# Mutations in an antibody Fv against ATP synthase subunit epsilon

The target was ATP synthase F0F1 subunit epsilon from Methylothermaceae.

Target sequence: MNGKMVLHLQDATHTEQIDNVAAFWGRDGTGSFSLWPGHVRMMTSLEFGLARFRTGQDWEYLALPGALLYLIDNQIYLSTRRFIRDRNLDQISAVLETQLAKEEQQLRQIKQSLHKMEEEMFKRLWELGRKYRV

Starting Fv, numbered sequentially along each chain: VH: EVQLVESGGGLVKPGGSLKLSCAASGFTFSVFWMSWVRQTPEKRLEWVAMIDHLGRSTYYPDSVKGRFTISRDNAKNTLYLQMSSLRSEDTAMYYCARNEFGDYFLYWGQGTLVTVSA VL: DIQMTQSPASQSASLGESVTITCLASQTINHELAWYQQKPGKSPQLLIYAADILADGVPSRFSGSGSGTKFSFKISSLQAEDFVSYYCQQSYGIVTTFGGGTKLEIK

In silico complex, binder last:
């Protein structure tokens, strides 16, 4: 039971299972953390950025726009909007900087536009409420 | 060929201020957390600041909290350390370092010397 | 904050011998310990991370072990360039801390 972990990656359209995970490193709102076999259950939110894991002696990296991570009984469940997986740190770092950061900027712009529409809708509802209260 | 080059060290009187810079090259600066680590004349190593890759979250030990401010400019690939209310115990070689996953430091600059003396 | 007690503060040894340096953490840090070498006038260089993983390009005569609170660093078959200073570092807590260092001197 304490030999290895299993990493379950899920995004909007795909699921991957990675066996024989010896360690996982990630970052959340409080900083950096690691997961090893026998780790107590936990749940956290991974930030936009990189994570990595080890299978045997090999390292692999994940580029994430953010993710929900849940660990129980050596099973790591990682749910995200999208993930990119690569063994080459320089390559995946460049991808994160250019591709995923642009996607996150576009999503923030949509959120800002929705917020402005909500404000205008709230103002209109307030105005309608005044008109019909009299 | 990762390079980190610190600058801005010098002699300053107690209570004074100084701003350090670290020019980064050879890697994608904007995806890594960065730290400042200092080494005292007694050769003790002390981490003094850390900043996330977006410049959003910063972290400090109690010894410098409130006096030091770490910041970054990802467009210029530059890390900064603003030091104020300097004390004699702040005398040290200040290193810029890249946080690896697990927050150990594979790459260090050569350091810049800060001397706080009356 | 997590205190790291590194011992010995200094150690004398001869070429070809083996030495062991110890770091004790004031609380469990699981596997989050690194070892550094520092030559005079240079910045620290990473040798070992995650307690026992050798950094790329580091000679196999260097090794690390331990977990929890007690960690060991060993140099087998000492060479002339090994007589410098060594530091441990824990990175389990948000506030990362270093051991006090060990200066290795040639007899």

The structures and binding effects described here, however plausible, were computed rather than measured.

## Heavy-chain loops and light CDR3

Heavy F32Y + Y59H + F101Y was far less likely to bind, by the model, than the starting Fv, the initial reference. Heavy Phe32 had rested against target Leu89, heavy Tyr59 had hydrogen-bonded to the target Gly29 backbone, and heavy Phe101 had sat among target Trp25, Leu50, Arg52 and Tyr61. Added hydroxyls may have suited the phenylalanine sites poorly, but the mutant could not be placed reliably and no mutation could be singled out.

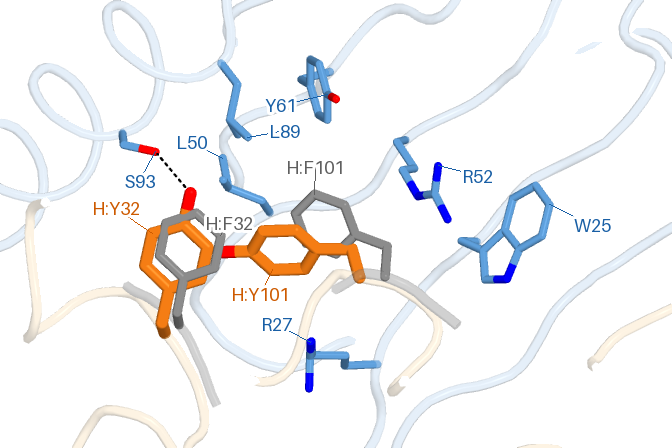
Heavy F101Y + F32Y near target Trp25, Arg52, Tyr61 and Leu89, with old side chains gray, new ones orange and target residues blue. Throughout, dashed lines are the polar contacts of just the one model drawn; the text goes by what most predictions agree on, which may be fewer bonds.

Heavy W33Y + heavy H53Q + light Y92R raised the predicted likelihood of binding and became the reference. Heavy Tyr33 kept the tryptophan's contact with target Arg27 and added a hydrogen bond to target Glu47, which lost its salt bridge to heavy Arg56. Heavy Gln53 preserved the histidine's hydrogen bond to the target Phe48 backbone, while light Arg92 only grazed the target. Heavy CDR3 also gained contact with target Ser32, so the benefit had several possible sources.

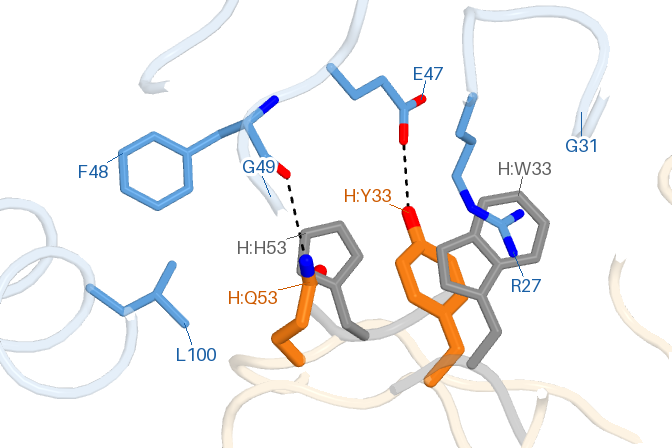
Heavy W33Y + H53Q with target Arg27, Glu47 and Phe48.

With heavy G102F + light R92Y, modelled binding became far less likely. Heavy Gly102 had hydrogen-bonded through its backbone to target Ser32, whereas the mutant had no dependable placement. Because the starting interface had accommodated light Tyr92, crowding by heavy Phe102 seemed the likelier cause.

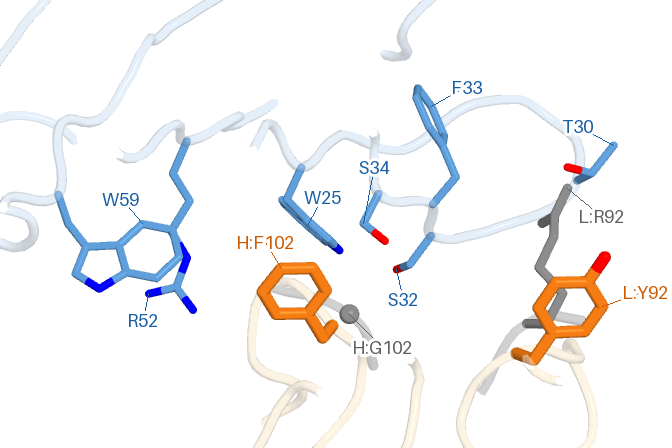
Heavy G102F + light R92Y near target Trp25, Thr30 and Ser32.

Heavy Y33I was far less likely to bind in the model. Isoleucine still met target Arg27 but could not hydrogen-bond to target Glu47, suggesting that aliphatic bulk was a poor substitute for an aromatic ring with a polar group.

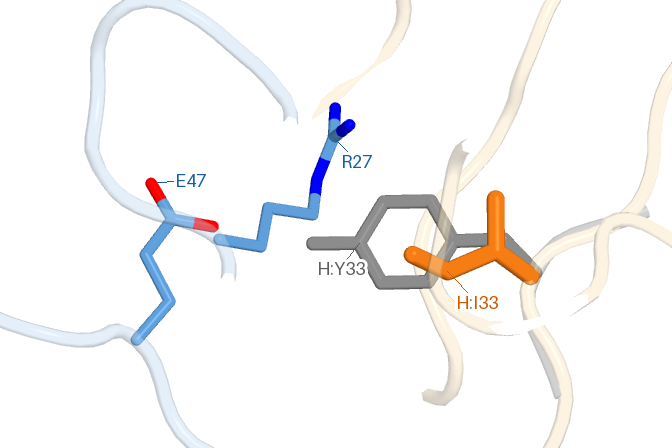
Heavy Y33I beside target Arg27 and Glu47.

## Light CDR2 and its surroundings

The model rated heavy Y104D + light Y49D more likely to bind, and both mutations were carried forward. Heavy Tyr104 had hydrogen-bonded to target Arg52, but its replacement made no lasting contact. At light framework position 49, a tyrosine that had only brushed target Arg52 and Trp59 gave way to an aspartate salt-bridged to that arginine. Charge pairing plausibly outweighed the lost hydrogen bond, although neither mutation was tested alone.

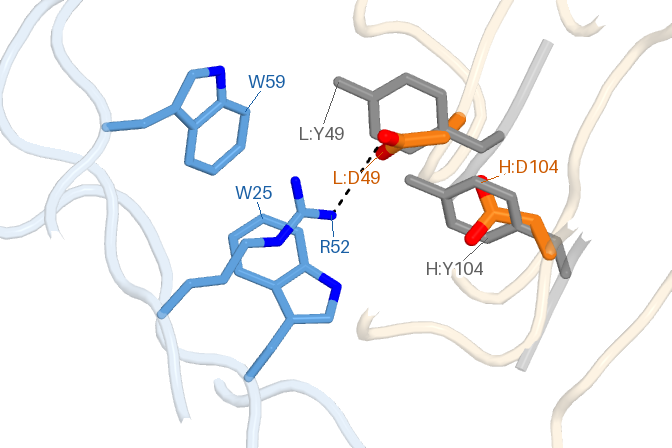
Light Y49D + heavy Y104D with target Trp25, Arg52 and Trp59.

Light D52V made binding more likely by the model and joined the reference. The aspartate had made no stable contact, and valine only skimmed target Trp36. A nonpolar group may have suited the nearby indole better than a charge, though so faint a contact explained little.

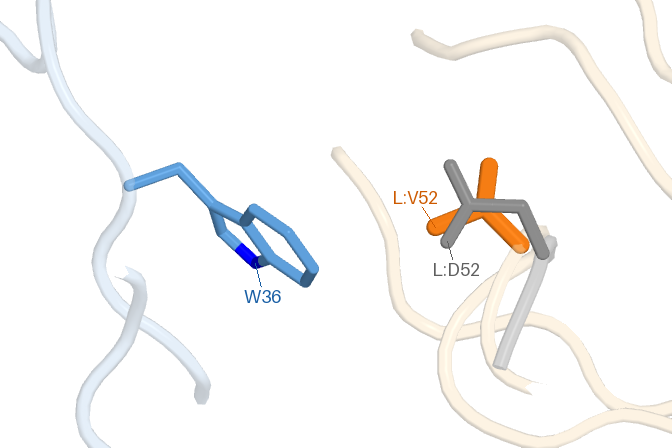
Light D52V beside target Trp36.

## Heavy CDR1 and CDR3

Binding was predicted to be far less likely for heavy S30N + heavy V31Y + light I53L. In the reference, heavy Ser30 hydrogen-bonded to target Glu97, heavy Val31 lay against the target helix at Ser93, Leu96 and Glu97, and light Ile53 met target Trp25, Trp36 and Trp59. Larger side chains may have crowded the helix, but the mutant gave no trustworthy complex to confirm this.

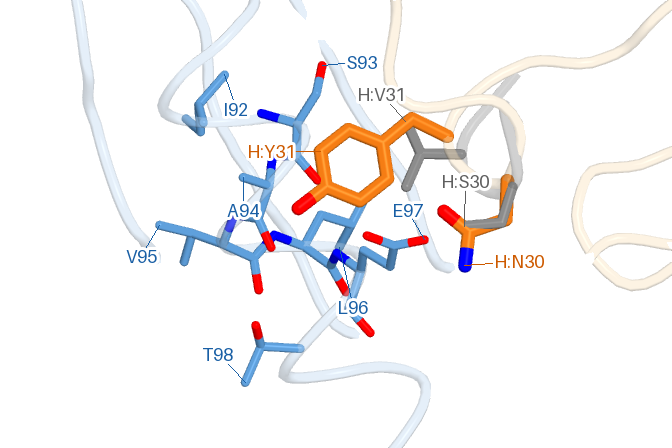
Heavy V31Y + S30N, overlaid on the reference pose, near target Ser93, Leu96 and Glu97.

Heavy F32Y alone was less likely to bind, by the model. Phenylalanine's packing against target Leu89 gave way to glancing contact with target Leu89 and Ser93, consistent with a hydroxyl being unwelcome at this hydrophobic site.

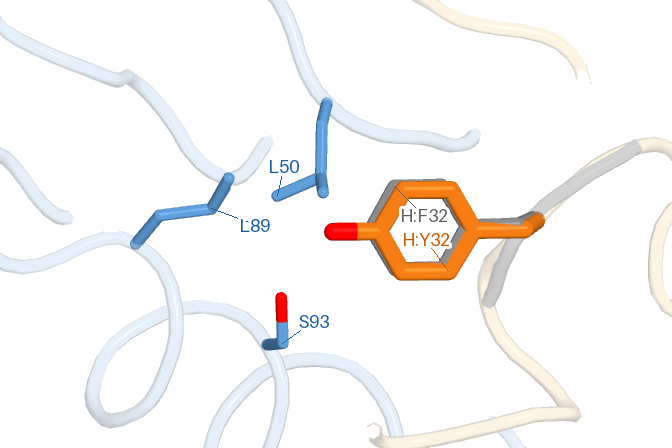
Heavy F32Y with target Leu50, Leu89 and Ser93.

Heavy D103L sharply lowered the computed likelihood of binding. Leucine stayed against target Ser32 and reached target Gly31, but the aspartate's salt bridge to target Arg27 disappeared, as did contact between heavy Phe101 and target Leu89. A new backbone hydrogen bond from heavy Glu100 to that arginine apparently could not replace the charge pair.

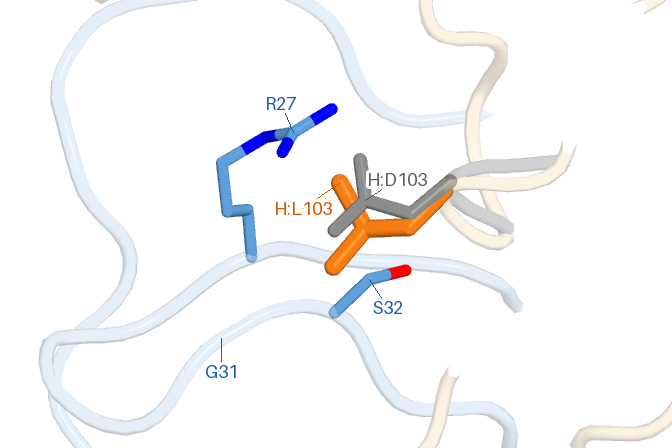
Heavy D103L with target Arg27, Gly31 and Ser32.

Heavy T28N + heavy G102A + light D49N was predicted to be far less likely to bind. Heavy Thr28 had lain against target Ser93 and Glu97, heavy Gly102 had brushed target Trp25 and Ser32, and light Asp49 had paired with target Arg52. Lost charge, added bulk or altered helix contact could each have contributed, and the mutant's placement was too uncertain to distinguish them.

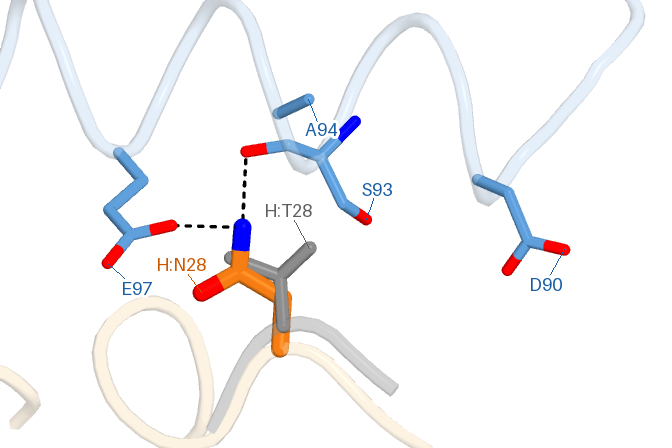
Heavy T28N near target Asp90, Ser93, Ala94 and Glu97.

## The CDR3 loops and light CDR2

Light R92V left the modelled likelihood of binding about the same, and the reference kept arginine. Its faint contacts with target Thr30 and Ser32 vanished with valine, suggesting that they contributed little.

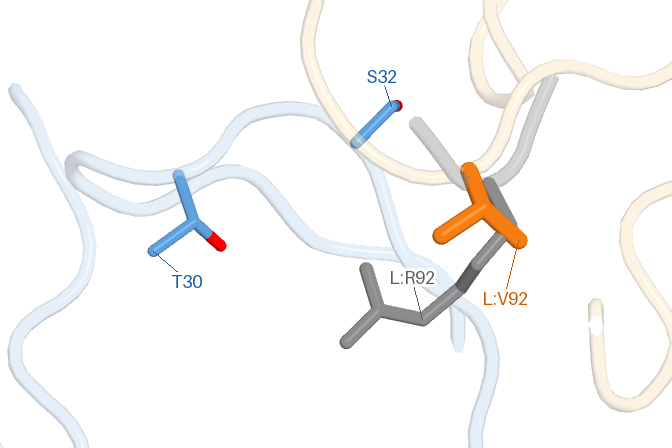
Light R92V near target Thr30 and Ser32.

For heavy R98S, the model found binding far less likely. The arginine had scarcely reached target Leu89, and the mutant could not be positioned with confidence. Contacts did not explain the loss, but this residue at the base of CDR3 may have supported the loop's shape.

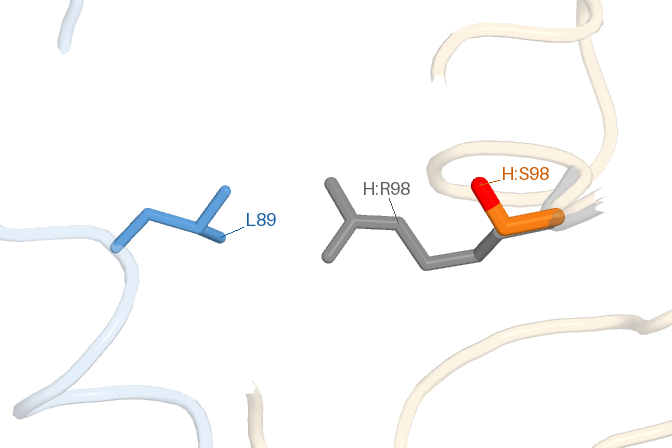
Heavy R98S, overlaid on the reference pose, near target Leu89.

Heavy L106D + light V52D was far less likely to bind, according to the model. Heavy position 106 made no persistent target contact with either side chain, while the light reversion removed the previously favored valine near target Trp36. Heavy Phe101 lost its contacts with target Ser32 and Leu89, although heavy Glu100 gained a salt bridge to target Arg52. A rearranged heavy CDR3 may thus have compounded the reversion.

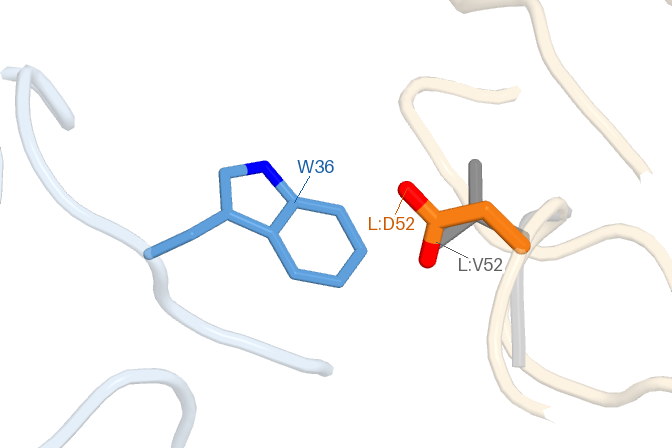
Light V52D beside target Trp36.

## Aromatic sites on both chains

Light H31Y was about as likely to bind as the reference, by the model, and was not retained. Histidine and tyrosine both lay against target Trp36, so either ring seemed adequate at this CDR1 position.

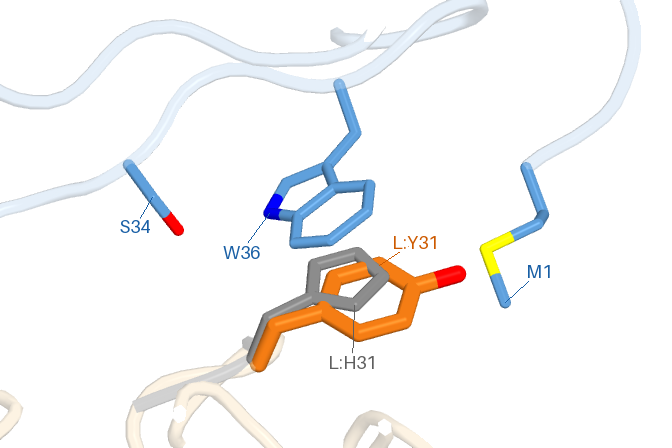
Light H31Y with target Ser34 and Trp36.

Heavy F101D made predicted binding far less likely. Phenylalanine had nestled among target Trp25, Leu50, Ala51, Arg52, Tyr61 and Leu89. Of these, aspartate contacted only the arginine, forming a salt bridge, while the backbone hydrogen bond to target Ser32 survived. The new charge pair apparently could not repay the lost hydrophobic packing.

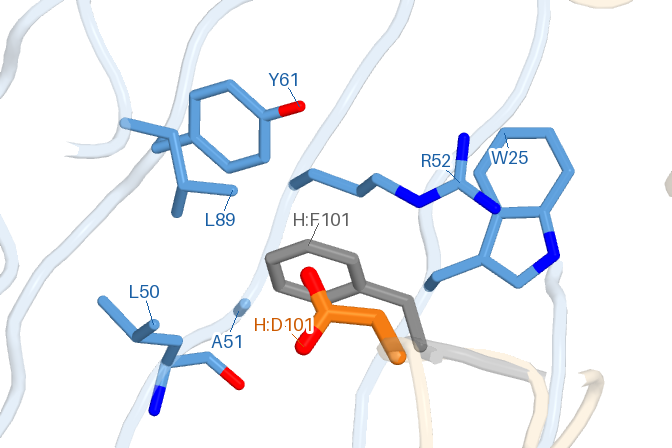
Heavy F101D among target Trp25, Leu50, Arg52, Tyr61 and Leu89.

The model judged heavy F32Y + light D49Y + light I53V far less likely to bind. Heavy Tyr32 only grazed target Leu89 and Ser93, light Tyr49 forfeited the salt bridge to target Arg52, and the shorter light Val53 lost most of isoleucine's contact with the target tryptophans. The Fv also shifted, and heavy Tyr33 lost its hydrogen bond to target Glu47. These losses probably acted together.

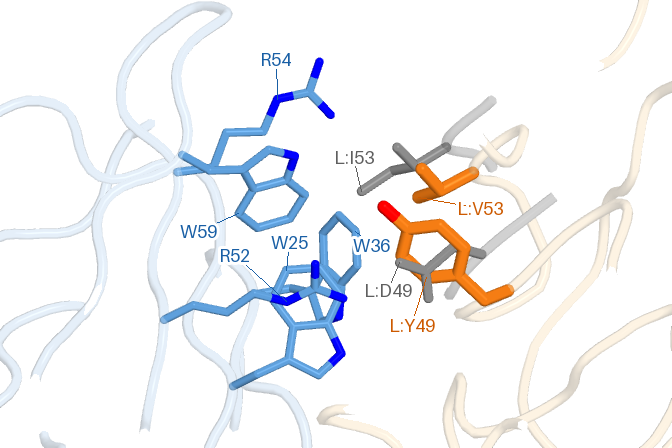
Light I53V + D49Y with target Trp25, Trp36, Arg52 and Trp59.

Heavy F32L + light S91D was less likely to bind in the model. Heavy Leu32 lost the phenylalanine's contact with target Leu89 and merely brushed target Leu50, while light position 91 stayed marginally in touch with target Ser32. The missing ring was a plausible cause, though a cost from the added charge could not be excluded.

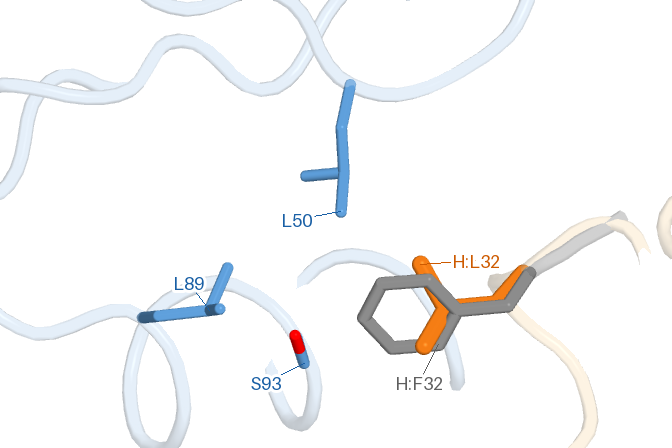
Heavy F32L with target Leu50, Leu89 and Ser93.

## The whole interface

The best design carried heavy W33Y + H53Q + Y104D and light Y49D + D52V + Y92R. By the model, it was far more likely to bind than the starting Fv, and its interface was predicted with confidence.

Final Fv: VH: EVQLVESGGGLVKPGGSLKLSCAASGFTFSVFYMSWVRQTPEKRLEWVAMIDQLGRSTYYPDSVKGRFTISRDNAKNTLYLQMSSLRSEDTAMYYCARNEFGDDFLYWGQGTLVTVSA VL: DIQMTQSPASQSASLGESVTITCLASQTINHELAWYQQKPGKSPQLLIDAAVILADGVPSRFSGSGSGTKFSFKISSLQAEDFVSYYCQQSRGIVTTFGGGTKLEIK

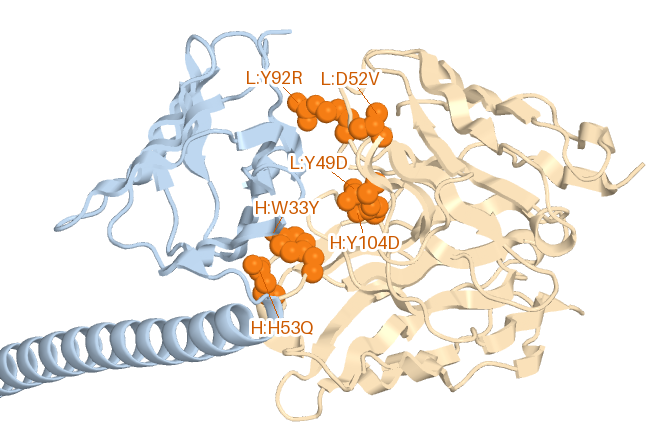
The final complex, with the target pale blue, the Fv pale orange and side chains that differ from the start as orange spheres.

The predictions favored hydrophobic packing supported by acidic partners for the target's arginines. The packing came from heavy Phe101 in the site around target Trp25 and Tyr61, heavy Phe32 against target Leu89, and light Ile53 among the target tryptophans. Near target Trp36, valine was preferred to aspartate at light 52, and either histidine or tyrosine served at light 31. The favored polar pairings were heavy Asp103 with target Arg27, light Asp49 with target Arg52, and heavy Tyr33 with target Glu47.

Combined mutants suggested, less firmly, keeping compact heavy Thr28, Ser30 and Val31 against the target helix, and glycine at heavy 102. The predictions argued against removing either salt-bridging aspartate, exchanging the ring of heavy Phe101 for a charge, adding a hydroxyl to heavy Phe32, or shortening heavy Arg98 to serine, even though that arginine hardly met the target.